Student: One glutamate stands out in a helical site otherwise rich in lysine and arginine. It belongs to our target, a DUF3718 domain-containing protein from Gammaproteobacteria: MKAKNSKLSTTFKSALFSVVAMSAISFSNVTQANDVERLVASLCEAAKSDDRSGMRKKLKSAKLRLRNIYDGIHCGPMGSLLRVATKSGSIEAATFIATKIGKKNLAAAESDGKTIVQYTEELVAAGDSSKQAFVDLYNSKL

The binder is an antibody Fv that starts as: VH: QVQLVQSGAEVKKPGASVKVSCKASGYTFLSYFLHWVRQAPGQGLEWMGYILPGSDVTKYNEKFRGKATMTSDTSASTAYMELSSLRSDDTAVYYCARLDEDDFGFVYWGQGTTVTVSS VL: DIVMTQSPSTLSASVGDRVTITCKASQDIGDDLAWYQQKPGKAPKLLISDASSLESGVPSRFSGSGSGTEFTLTISSLQPDDFATYFCQQYVSSIITFGQGTKLEIK

Modelled complex:
């Protein structure tokens, strides 16, 4: 689930974005805070809809490397960008994200202590055999 | 450094099948989609589909669904495309191709495999 | 599918000419367009990505422009090595389509 009108995490990397105000984006920081929130929402939606090209263009336009911002991207209840792509069956987006975030991010435990591989293996174990391709993909990039 | 080397030319009769190979080197074979593109004599390029090697994940242009079957052998770093029930209008050059690392277009191409279908 | 239509189908020109090839998309593709050059018996070669970004090693006489539905490839001063067939390609969708090609012939 993409981050809707909820506040962005304050753990979002400061080199990239300003801290978002609690009740509303401050007018003194409106353009930067709105840009971050819009970018995160659009990346989450692209991951959900398997829109690899749209994701690539948004990062290029923002002059951002996904590697530097990945651990700060949260798509609401769906979790990380890769979890959104995995749960939604977005193989083209998942391939792009996994390539661009690098091995360190791909191998890292996420907010619940599970790596993307562990999370995806649990989906397979719960009966969703279509997610085996995602397990194989992520392992190929580790 | 990336190379895609395809199998040699094939001459087949209508009704037969053919399996074209594409051997990849210089990159992690399982990490990128491998695409197939055909070019009939004197015609333009047609995208046929892709495979993500090592998995069964494929996508086909609907025109070639049922005609083409894409597979891979990860131990040989080789992708295959089999064409079944060949007809004369399957005569074409068949290319394998891969996008660049940033998805800006097909930078890497095999040399092409000419398949000729004639009685 | 997104239909890519090139014009002209064949273009006759002389060394030193400025030539322009047009590619039209059946729907808005933003700048997700590539241009390829193909010589007889050879695989296509990527020239331009993102409508206007010149690929490494491609001569600066090649340029691309456009966005949305209409795109152009321009060769500012035609060289003997440029006689070939040119294709555009959209990649806004996972279903990839190419233009039918423009053959550039020596006059």
């Amino acid at each position: 689930m993409k981050a809707k009108n909820s506040k962005l995490s304050t753990t979002f990397k400061s080199a990239l974005f300003s801290v978002v105000a609690m009740s509303a984006i401050s007018f003194s920081n409106v353009t930067q805070a709105n840009d971050v929130e819009r970018l995160v929402a659009s990346l989450c939606e692209a991951a959900k809809s398997d829109d690899r090209s749209g994701m690539r263009k948004k990062l290029k336009s923002a002059k951002l490397r996904l590697r530097n911002i990945y651990d700060g991207i949260h798509c609401g209840p769906m979790g990380s960008l890769l979890r959104v792509a995995t749960k939604s069956g977005s193989i083209e987006a998942a391939t792009f994200i996994a390539t661009k975030i690098g091995k360190k991010n791909l191998a890292a435990a996420e907010s619940d202590g599970k790596t993307i591989v562990q999370y995806t293996e649990e989906l397979v174990a719960a009966g969703d055999s279509s997610k085996q391709a995602f397990v194989d993909l992520y392992n190929s990039k580790l | 450094q990336v190379q895609l080397v395809q199998s040699g030319a094939e001459v087949k009769k209508p009704g037969a099948s053919v399996k074209v190979s594409c051997k990849a080197s210089g990159y992690t074979f399982l990490s990128y989609f491998l695409h197939w593109v055909r070019q009939a004599p004197g015609q333009g390029l047609e995208w046929m589909g892709y495979i993500l090697p090592g998995s069964d994940v494929t996508k086909y242009n609907e025109k070639f669904r049922g005609k083409a079957t894409m597979t891979s052998d990860t131990s040989a770093s080789t992708a295959y495309m089999e064409l079944s029930s060949l007809r004369s209008d399957d005569t074409a050059v068949y290319y394998c191709a891969r996008l660049d690392e940033d998805d800006f277009g097909f930078v890497y191409w095999g040399q092409g495999t000419t398949v000729t279908v004639s009685s | 599918d997104i239909v890519m239509t090139q014009s002209p189908s064949t273009l006759s020109a002389s060394v030193g000419d400025r030539v322009t090839i047009t590619c039209k998309a059946s729907q808005d593709i933003g700048d997700d367009l590539a241009w390829y050059q193909q010589k007889p018996g050879k695989a296509p070669k990527l020239l331009i990505s993102d409508a206007s970004s010149l690929e490494s090693g491609v001569p600066s006489r090649f340029s691309g422009s456009g966005s949305g539905t209409e795109f152009t490839l321009t060769i500012s001063s035609l060289q003997p090595d440029d006689f070939a067939t040119y294709f555009c390609q959209q990649y806004v969708s996972s279903i990839i389509t190419f233009g039918q090609g423009t053959k550039l012939e020596i006059k």

How does it meet that glutamate?

Tutor: The structures and binding effects we discuss are all computed, and none is measured. Numbering runs sequentially along each chain; H: and L: mark the heavy and light chains, and residues without a prefix are the target's.

The glutamate, Glu92, forms a salt bridge with H:Lys59 and a hydrogen bond with H:Tyr50. Its neighbour Ile91 lies against H:Phe33, H:Leu52 and H:Val57. Elsewhere, CDR-H1 holds Ser140 and Lys141, while aspartates from both chains pair with Arg52, Arg56, Lys57, Lys60 and Lys100.

Student: With that design as the current lead, does L:S94H weaken binding?

Tutor: No, predicted binding looks unaffected. L:Ser94 in CDR-L3 only grazes Glu92. Histidine hydrogen-bonds to it, and also rests against the target's Asp50 and bonds to its backbone. The added contacts bring no clear benefit, so serine stays.

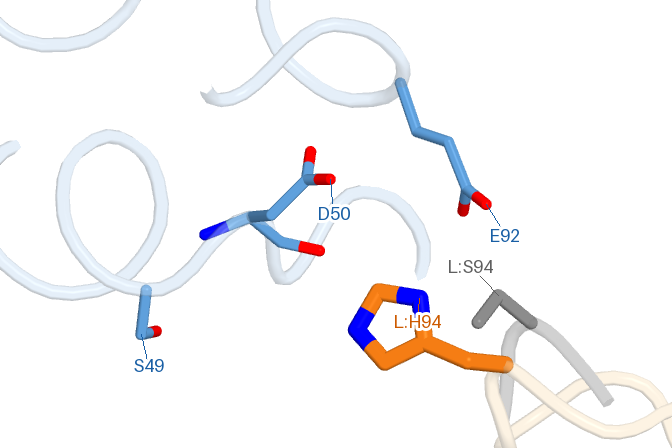
L:S94H near Ser49, Asp50 and Glu92, with the old side chain gray, the new one orange and target residues blue. Here and below, any dashes link polar atoms that lie close in one sampled model; the text counts only contacts that most of the models share.

Student: True or false: with H:S31Y, the antibody no longer binds as well as the current lead.

Tutor: True, it is predicted to bind far less well. H:Ser31 in CDR-H1 hydrogen-bonds to Ser140 and sits against Lys141, making a backbone hydrogen bond there too. With tyrosine, the antibody has no reliable placement on the target. The ring may be too large for this close polar contact.

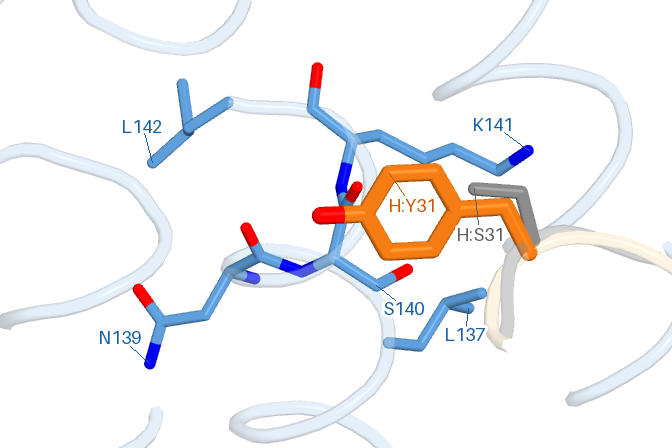
H:S31Y laid onto the current lead's pose, near Leu137, Ser140 and Lys141.

Student: What is the expected affinity change for the H:L30S variant?

Tutor: A decrease is expected. H:Leu30, also in CDR-H1, leans on Ser140, which the shorter serine hardly reaches. Losing that packing probably accounts for the cost, and leucine stays.

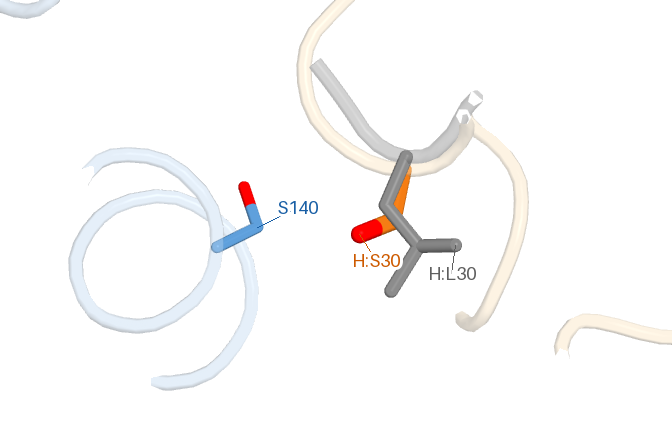
H:L30S beside the target's Ser140.

Student: Is H:S31R bad news for binding?

Tutor: Yes, the prediction is very bad news. Where serine bonds to Ser140 and Lys141, arginine yields no dependable bound arrangement. A long, positive side chain may struggle to fit beside Lys141, though the uncharged tyrosine suggests that charge is not the whole problem.

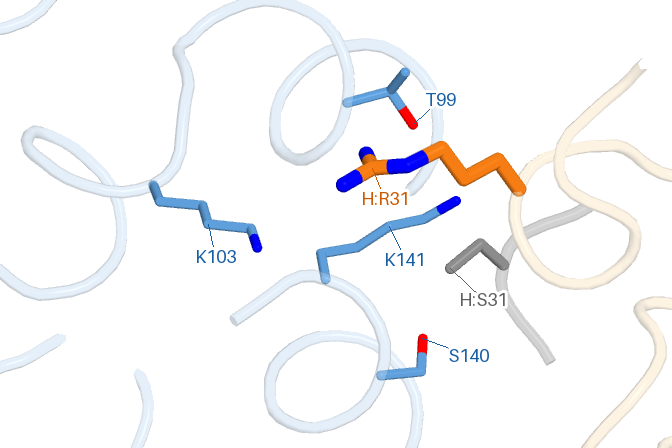
H:S31R with Thr99, Lys103, Ser140 and Lys141.

Student: Is the H:T28S variant predicted to strengthen or weaken binding?

Tutor: Neither; predicted binding stays about the same. Threonine and serine both just brush Ser140 from CDR-H1, so the methyl group that distinguishes them seems to do little. The current lead is unchanged.

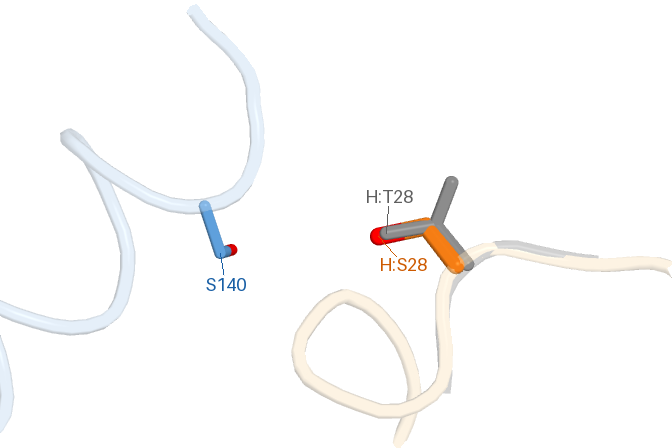
H:T28S near the target's Ser140.

Student: True or false: H:L52Q + L:S53N makes the antibody a weaker binder.

Tutor: True, it becomes much weaker in the prediction. H:Leu52 in CDR-H2 covers Ile91, whereas L:Ser53 in CDR-L2 only skims Lys60. The variant cannot be placed with confidence, so its contacts are unknown. Putting a polar amide against a hydrophobic isoleucine is a plausible cause, but the pair does not isolate either replacement.

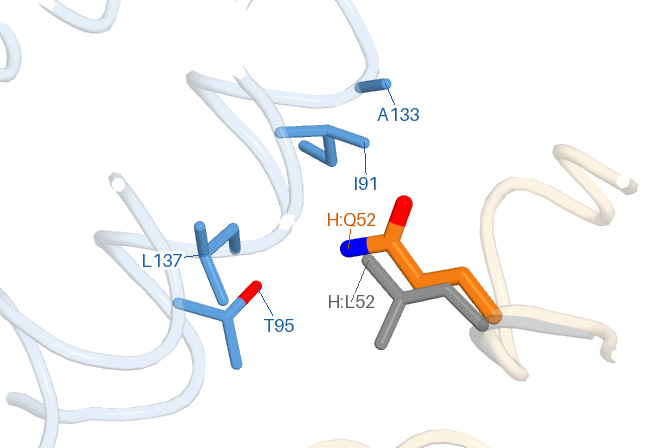
H:L52Q with Ile91, Thr95, Ala133 and Leu137.

Student: Does L:D31F + L:S53V weaken binding?

Tutor: No, modelled binding looks unaffected. L:Asp31 in CDR-L1 forms a salt bridge with Lys57, and phenylalanine finds no lasting contact in its place. L:Val53 stays as marginal to Lys60 as the serine. That salt bridge may be worth little, or the two replacements may offset each other. Neither is carried forward.

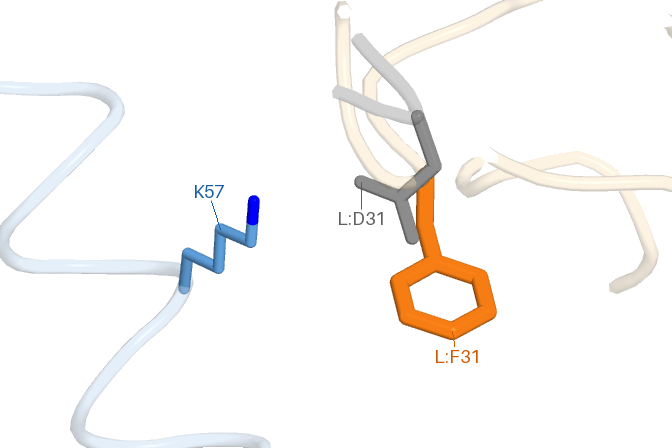
L:D31F near the target's Lys57.

Student: True or false: with H:D102E, the antibody no longer binds as well as the current lead.

Tutor: False; it is predicted to bind about as well. H:Asp102 in CDR-H3 pairs with Lys100. Glutamate preserves the salt bridge and adds a backbone hydrogen bond to the same lysine. Either length of acid appears to serve, and aspartate stays.

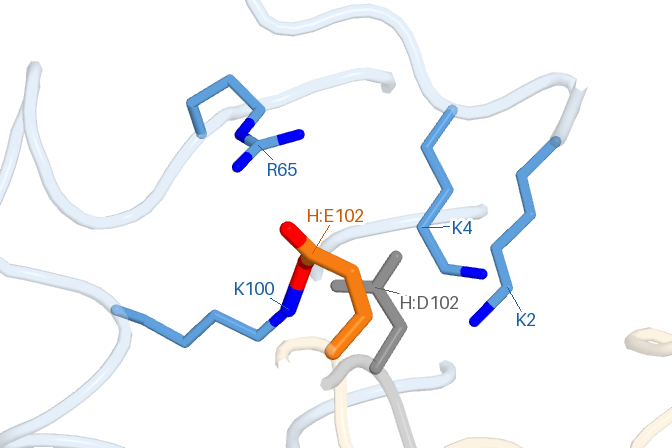
H:D102E with Lys2, Lys4, Arg65 and Lys100.

Student: What is the expected affinity change for H:S31Y + H:E101D?

Tutor: A large decrease is expected. H:Glu101 in CDR-H3 has only a glancing contact with Lys100, while H:Ser31 holds Ser140 and Lys141. No trustworthy complex emerges once both change. H:S31Y is very damaging alone, so this says little about H:E101D except that it offers no rescue.

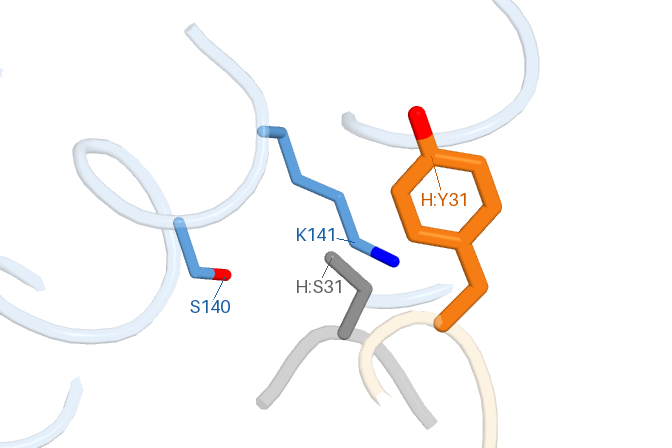
H:S31Y, from the paired variant, beside Ser140 and Lys141.

Student: Would H:G105Y be bad news for binding?

Tutor: No, it's good news for predicted binding, and this variant becomes the current lead. Neither glycine nor tyrosine at this CDR-H3 position keeps a steady contact with the target, so direct contacts do not explain the gain. Nearby, H:Phe104 now lies against Arg52 and H:Asp103 stops packing there, while L:Ser94 gains a hydrogen bond to Glu92. Replacing a flexible glycine may settle the loop into a more useful shape.

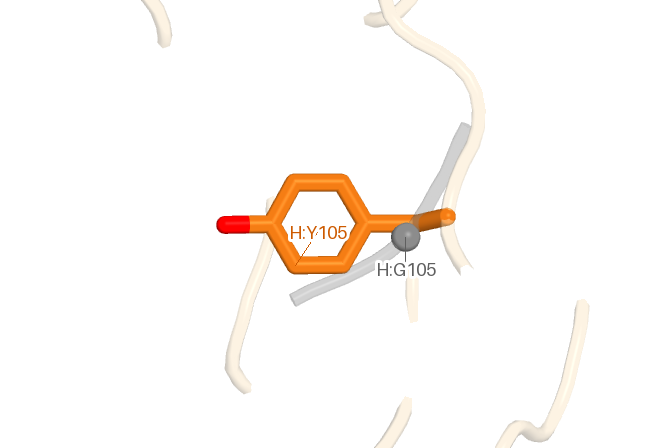
H:G105Y, with no target residue close enough to be drawn.

Student: Is H:S31D predicted to strengthen or weaken binding?

Tutor: It is predicted to weaken it greatly. In the current lead, H:Ser31 hydrogen-bonds to Ser140, including its backbone, and keeps its backbone bond with Lys141. Aspartate leaves the binding geometry uncertain, even though an acid might seem suited to a nearby lysine. Aromatic, positive and negative replacements all fare badly, which suggests that this spot depends on serine's small size and hydroxyl.

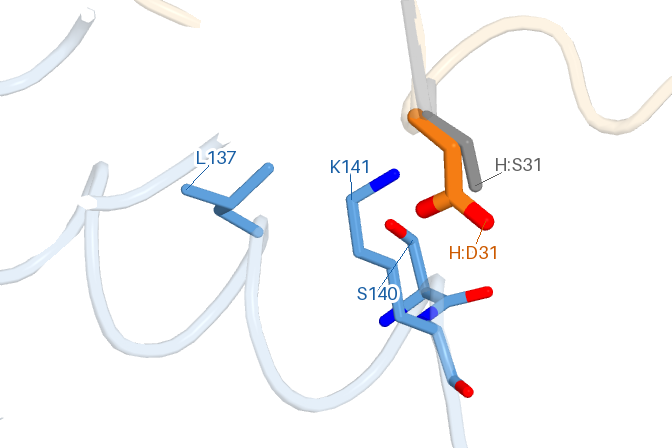
H:S31D laid onto the current lead's pose, near Leu137, Ser140 and Lys141.

Student: True or false: H:D103G + L:D32F makes the antibody a weaker binder.

Tutor: False, it is predicted to become a much stronger binder, and both replacements join the current lead. Beforehand, H:Asp103 in CDR-H3 forms salt bridges with Arg52 and Arg56 and rests on the latter, while L:Asp32 in CDR-L1 pairs with Arg56 and Lys57. Afterwards, H:Gly103 makes a backbone hydrogen bond to Arg52, and L:Phe32 lies across Ser53, Arg56 and Lys57. H:Phe104 also gains packing against Ser53, although the bridge from L:Asp50 to Lys60 and the bond from L:Ser94 to Glu92 disappear.

Arginine and lysine have long hydrocarbon stems, and covering them with a ring may pay better than pairing charges that water already solvates well. Glycine may also give the loop room to adjust. Since the replacements arrive together, neither can take the credit alone.

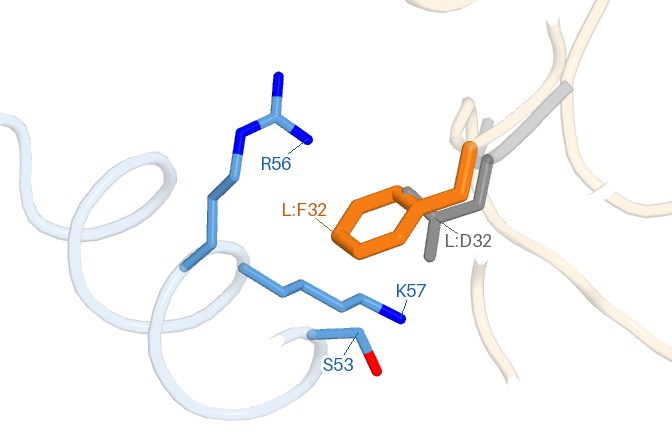
L:D32F with the target's Ser53, Arg56 and Lys57.

Student: Does L:G30S weaken binding?

Tutor: No, computed binding is essentially unchanged. L:Gly30 in CDR-L1 has no persistent contact, and serine reaches far enough to rest against Lys57. That small addition seems to matter little, so glycine remains.

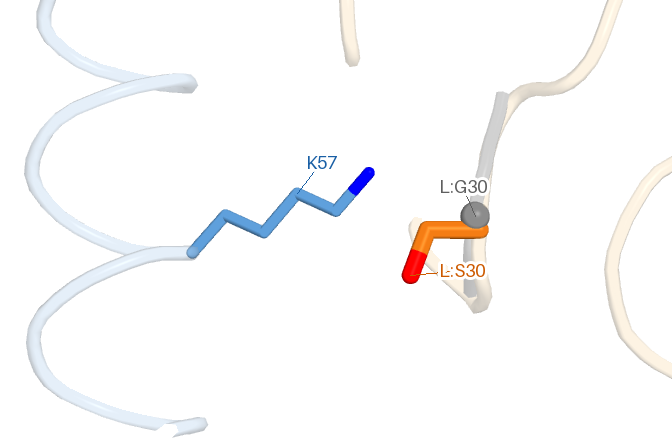
L:G30S beside the target's Lys57.

Student: True or false: with L:S94K, the antibody no longer binds as well as the current lead.

Tutor: True, it is expected to bind less well. L:Ser94 now sits at the fringe of Arg52 and Glu92, and lysine manages only a faint contact with Ser49. Histidine is tolerated here in the starting design, so size alone is an unlikely explanation. A full positive charge near Arg52 may be the trouble, and serine is kept.

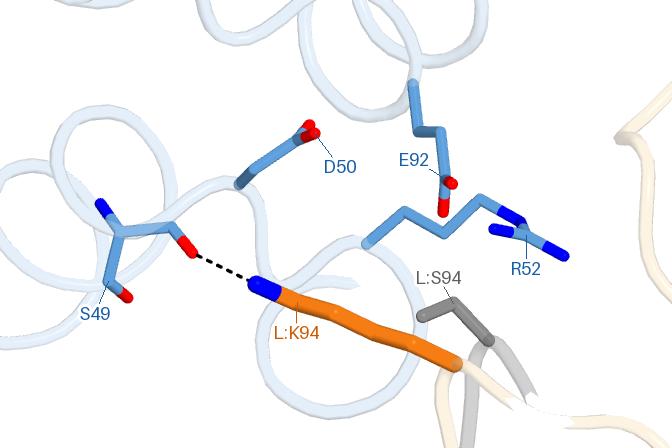
L:S94K with the target's Ser49, Asp50, Arg52 and Glu92.

Student: What is the expected affinity change for the L:Y91S variant?

Tutor: An increase is expected, making it the current lead. Despite its size, L:Tyr91 in CDR-L3 scarcely meets Ser53 and Arg56. Serine engages Arg52 through both side-chain and backbone hydrogen bonds, and H:Asp102 gains a salt bridge with Arg56. Removing the ring plausibly lets both arginines reach better partners.

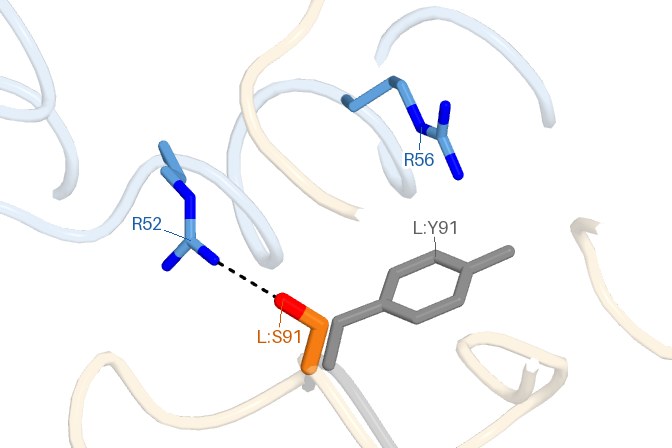
L:Y91S beside Arg52 and Arg56.

Student: Does H:F33W spell bad news for binding?

Tutor: Yes, it's bad news for predicted binding. H:Phe33 in CDR-H1 fits against Ile91, Glu92 and Thr95. Tryptophan keeps the Ile91 contact and hydrogen-bonds to Thr95, but no longer packs against Glu92 or Thr95. H:Val57 also loses its hold on Ile91, while L:Ser94 regains its bond to Glu92. The larger ring seems to disturb a snug cluster by more than the new bonds repay, so phenylalanine stays.

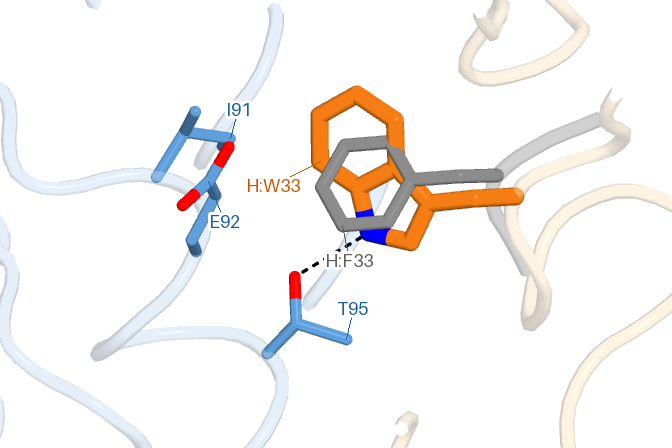
H:F33W with Ile91, Glu92 and Thr95.

Student: Is L:V92Q predicted to strengthen or weaken binding?

Tutor: Neither; predicted binding hardly moves. Valine and glutamine at this CDR-L3 position both make a backbone hydrogen bond to the target's Ser53. A main-chain contact can survive a change of side chain, which probably explains the tolerance. Valine is retained.

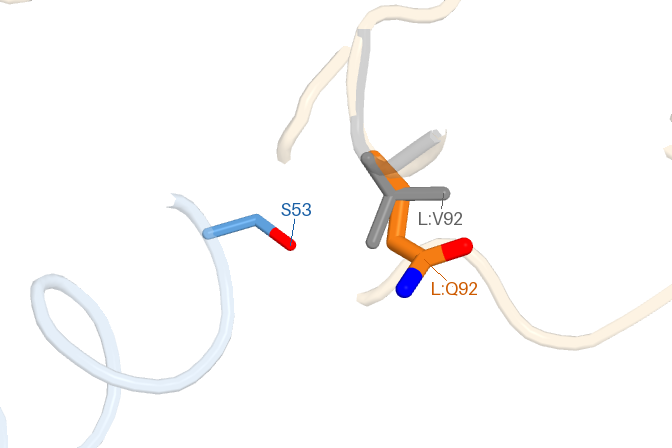
L:V92Q beside the target's Ser53.

Student: Which design ranks highest overall?

Tutor: The one carrying H:D103G + H:G105Y + L:D32F + L:Y91S. It is predicted to bind far better than the starting design, and its interface is modelled with confidence. Its sequence is: VH: QVQLVQSGAEVKKPGASVKVSCKASGYTFLSYFLHWVRQAPGQGLEWMGYILPGSDVTKYNEKFRGKATMTSDTSASTAYMELSSLRSDDTAVYYCARLDEDGFYFVYWGQGTTVTVSS VL: DIVMTQSPSTLSASVGDRVTITCKASQDIGDFLAWYQQKPGKAPKLLISDASSLESGVPSRFSGSGSGTEFTLTISSLQPDDFATYFCQQSVSSIITFGQGTKLEIK

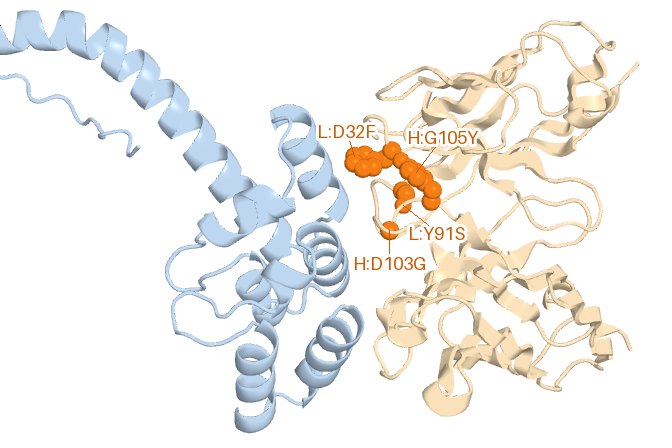
The whole final complex, with the target pale blue, the binder pale orange and the side chains that differ from the start as orange spheres.

Student: So what does this target want from a binder?

Tutor: At Ser140 and Lys141, the predictions favor the small, hydrogen-bonding H:Ser31, with leucine preferred to serine at H:30. Around Ile91 they favor close hydrophobic packing from H:Phe33, H:Leu52 and H:Val57, while H:Tyr50 and H:Lys59 supply polar partners for Glu92.

Along the basic stretch from Arg52 to Lys60, they favor a mixture. The rings of L:Phe32 and H:Phe104 cover the helix, and the small H:Gly103 and L:Ser91 hydrogen-bond to Arg52. Some acids remain: H:Asp102 pairs with Arg56 and Lys100, L:Asp50 with Arg56, and L:Asp31 with Lys60. H:Tyr105 appears to help indirectly.

They argue against bulky or charged side chains at H:31, tryptophan at H:33, lysine at L:94 and, less certainly, a polar residue at H:52. Extra hydrogen bonds alone do not guarantee better predicted binding, and even on this positive surface the favored design gives up several salt bridges for aromatic packing and small, well-placed residues.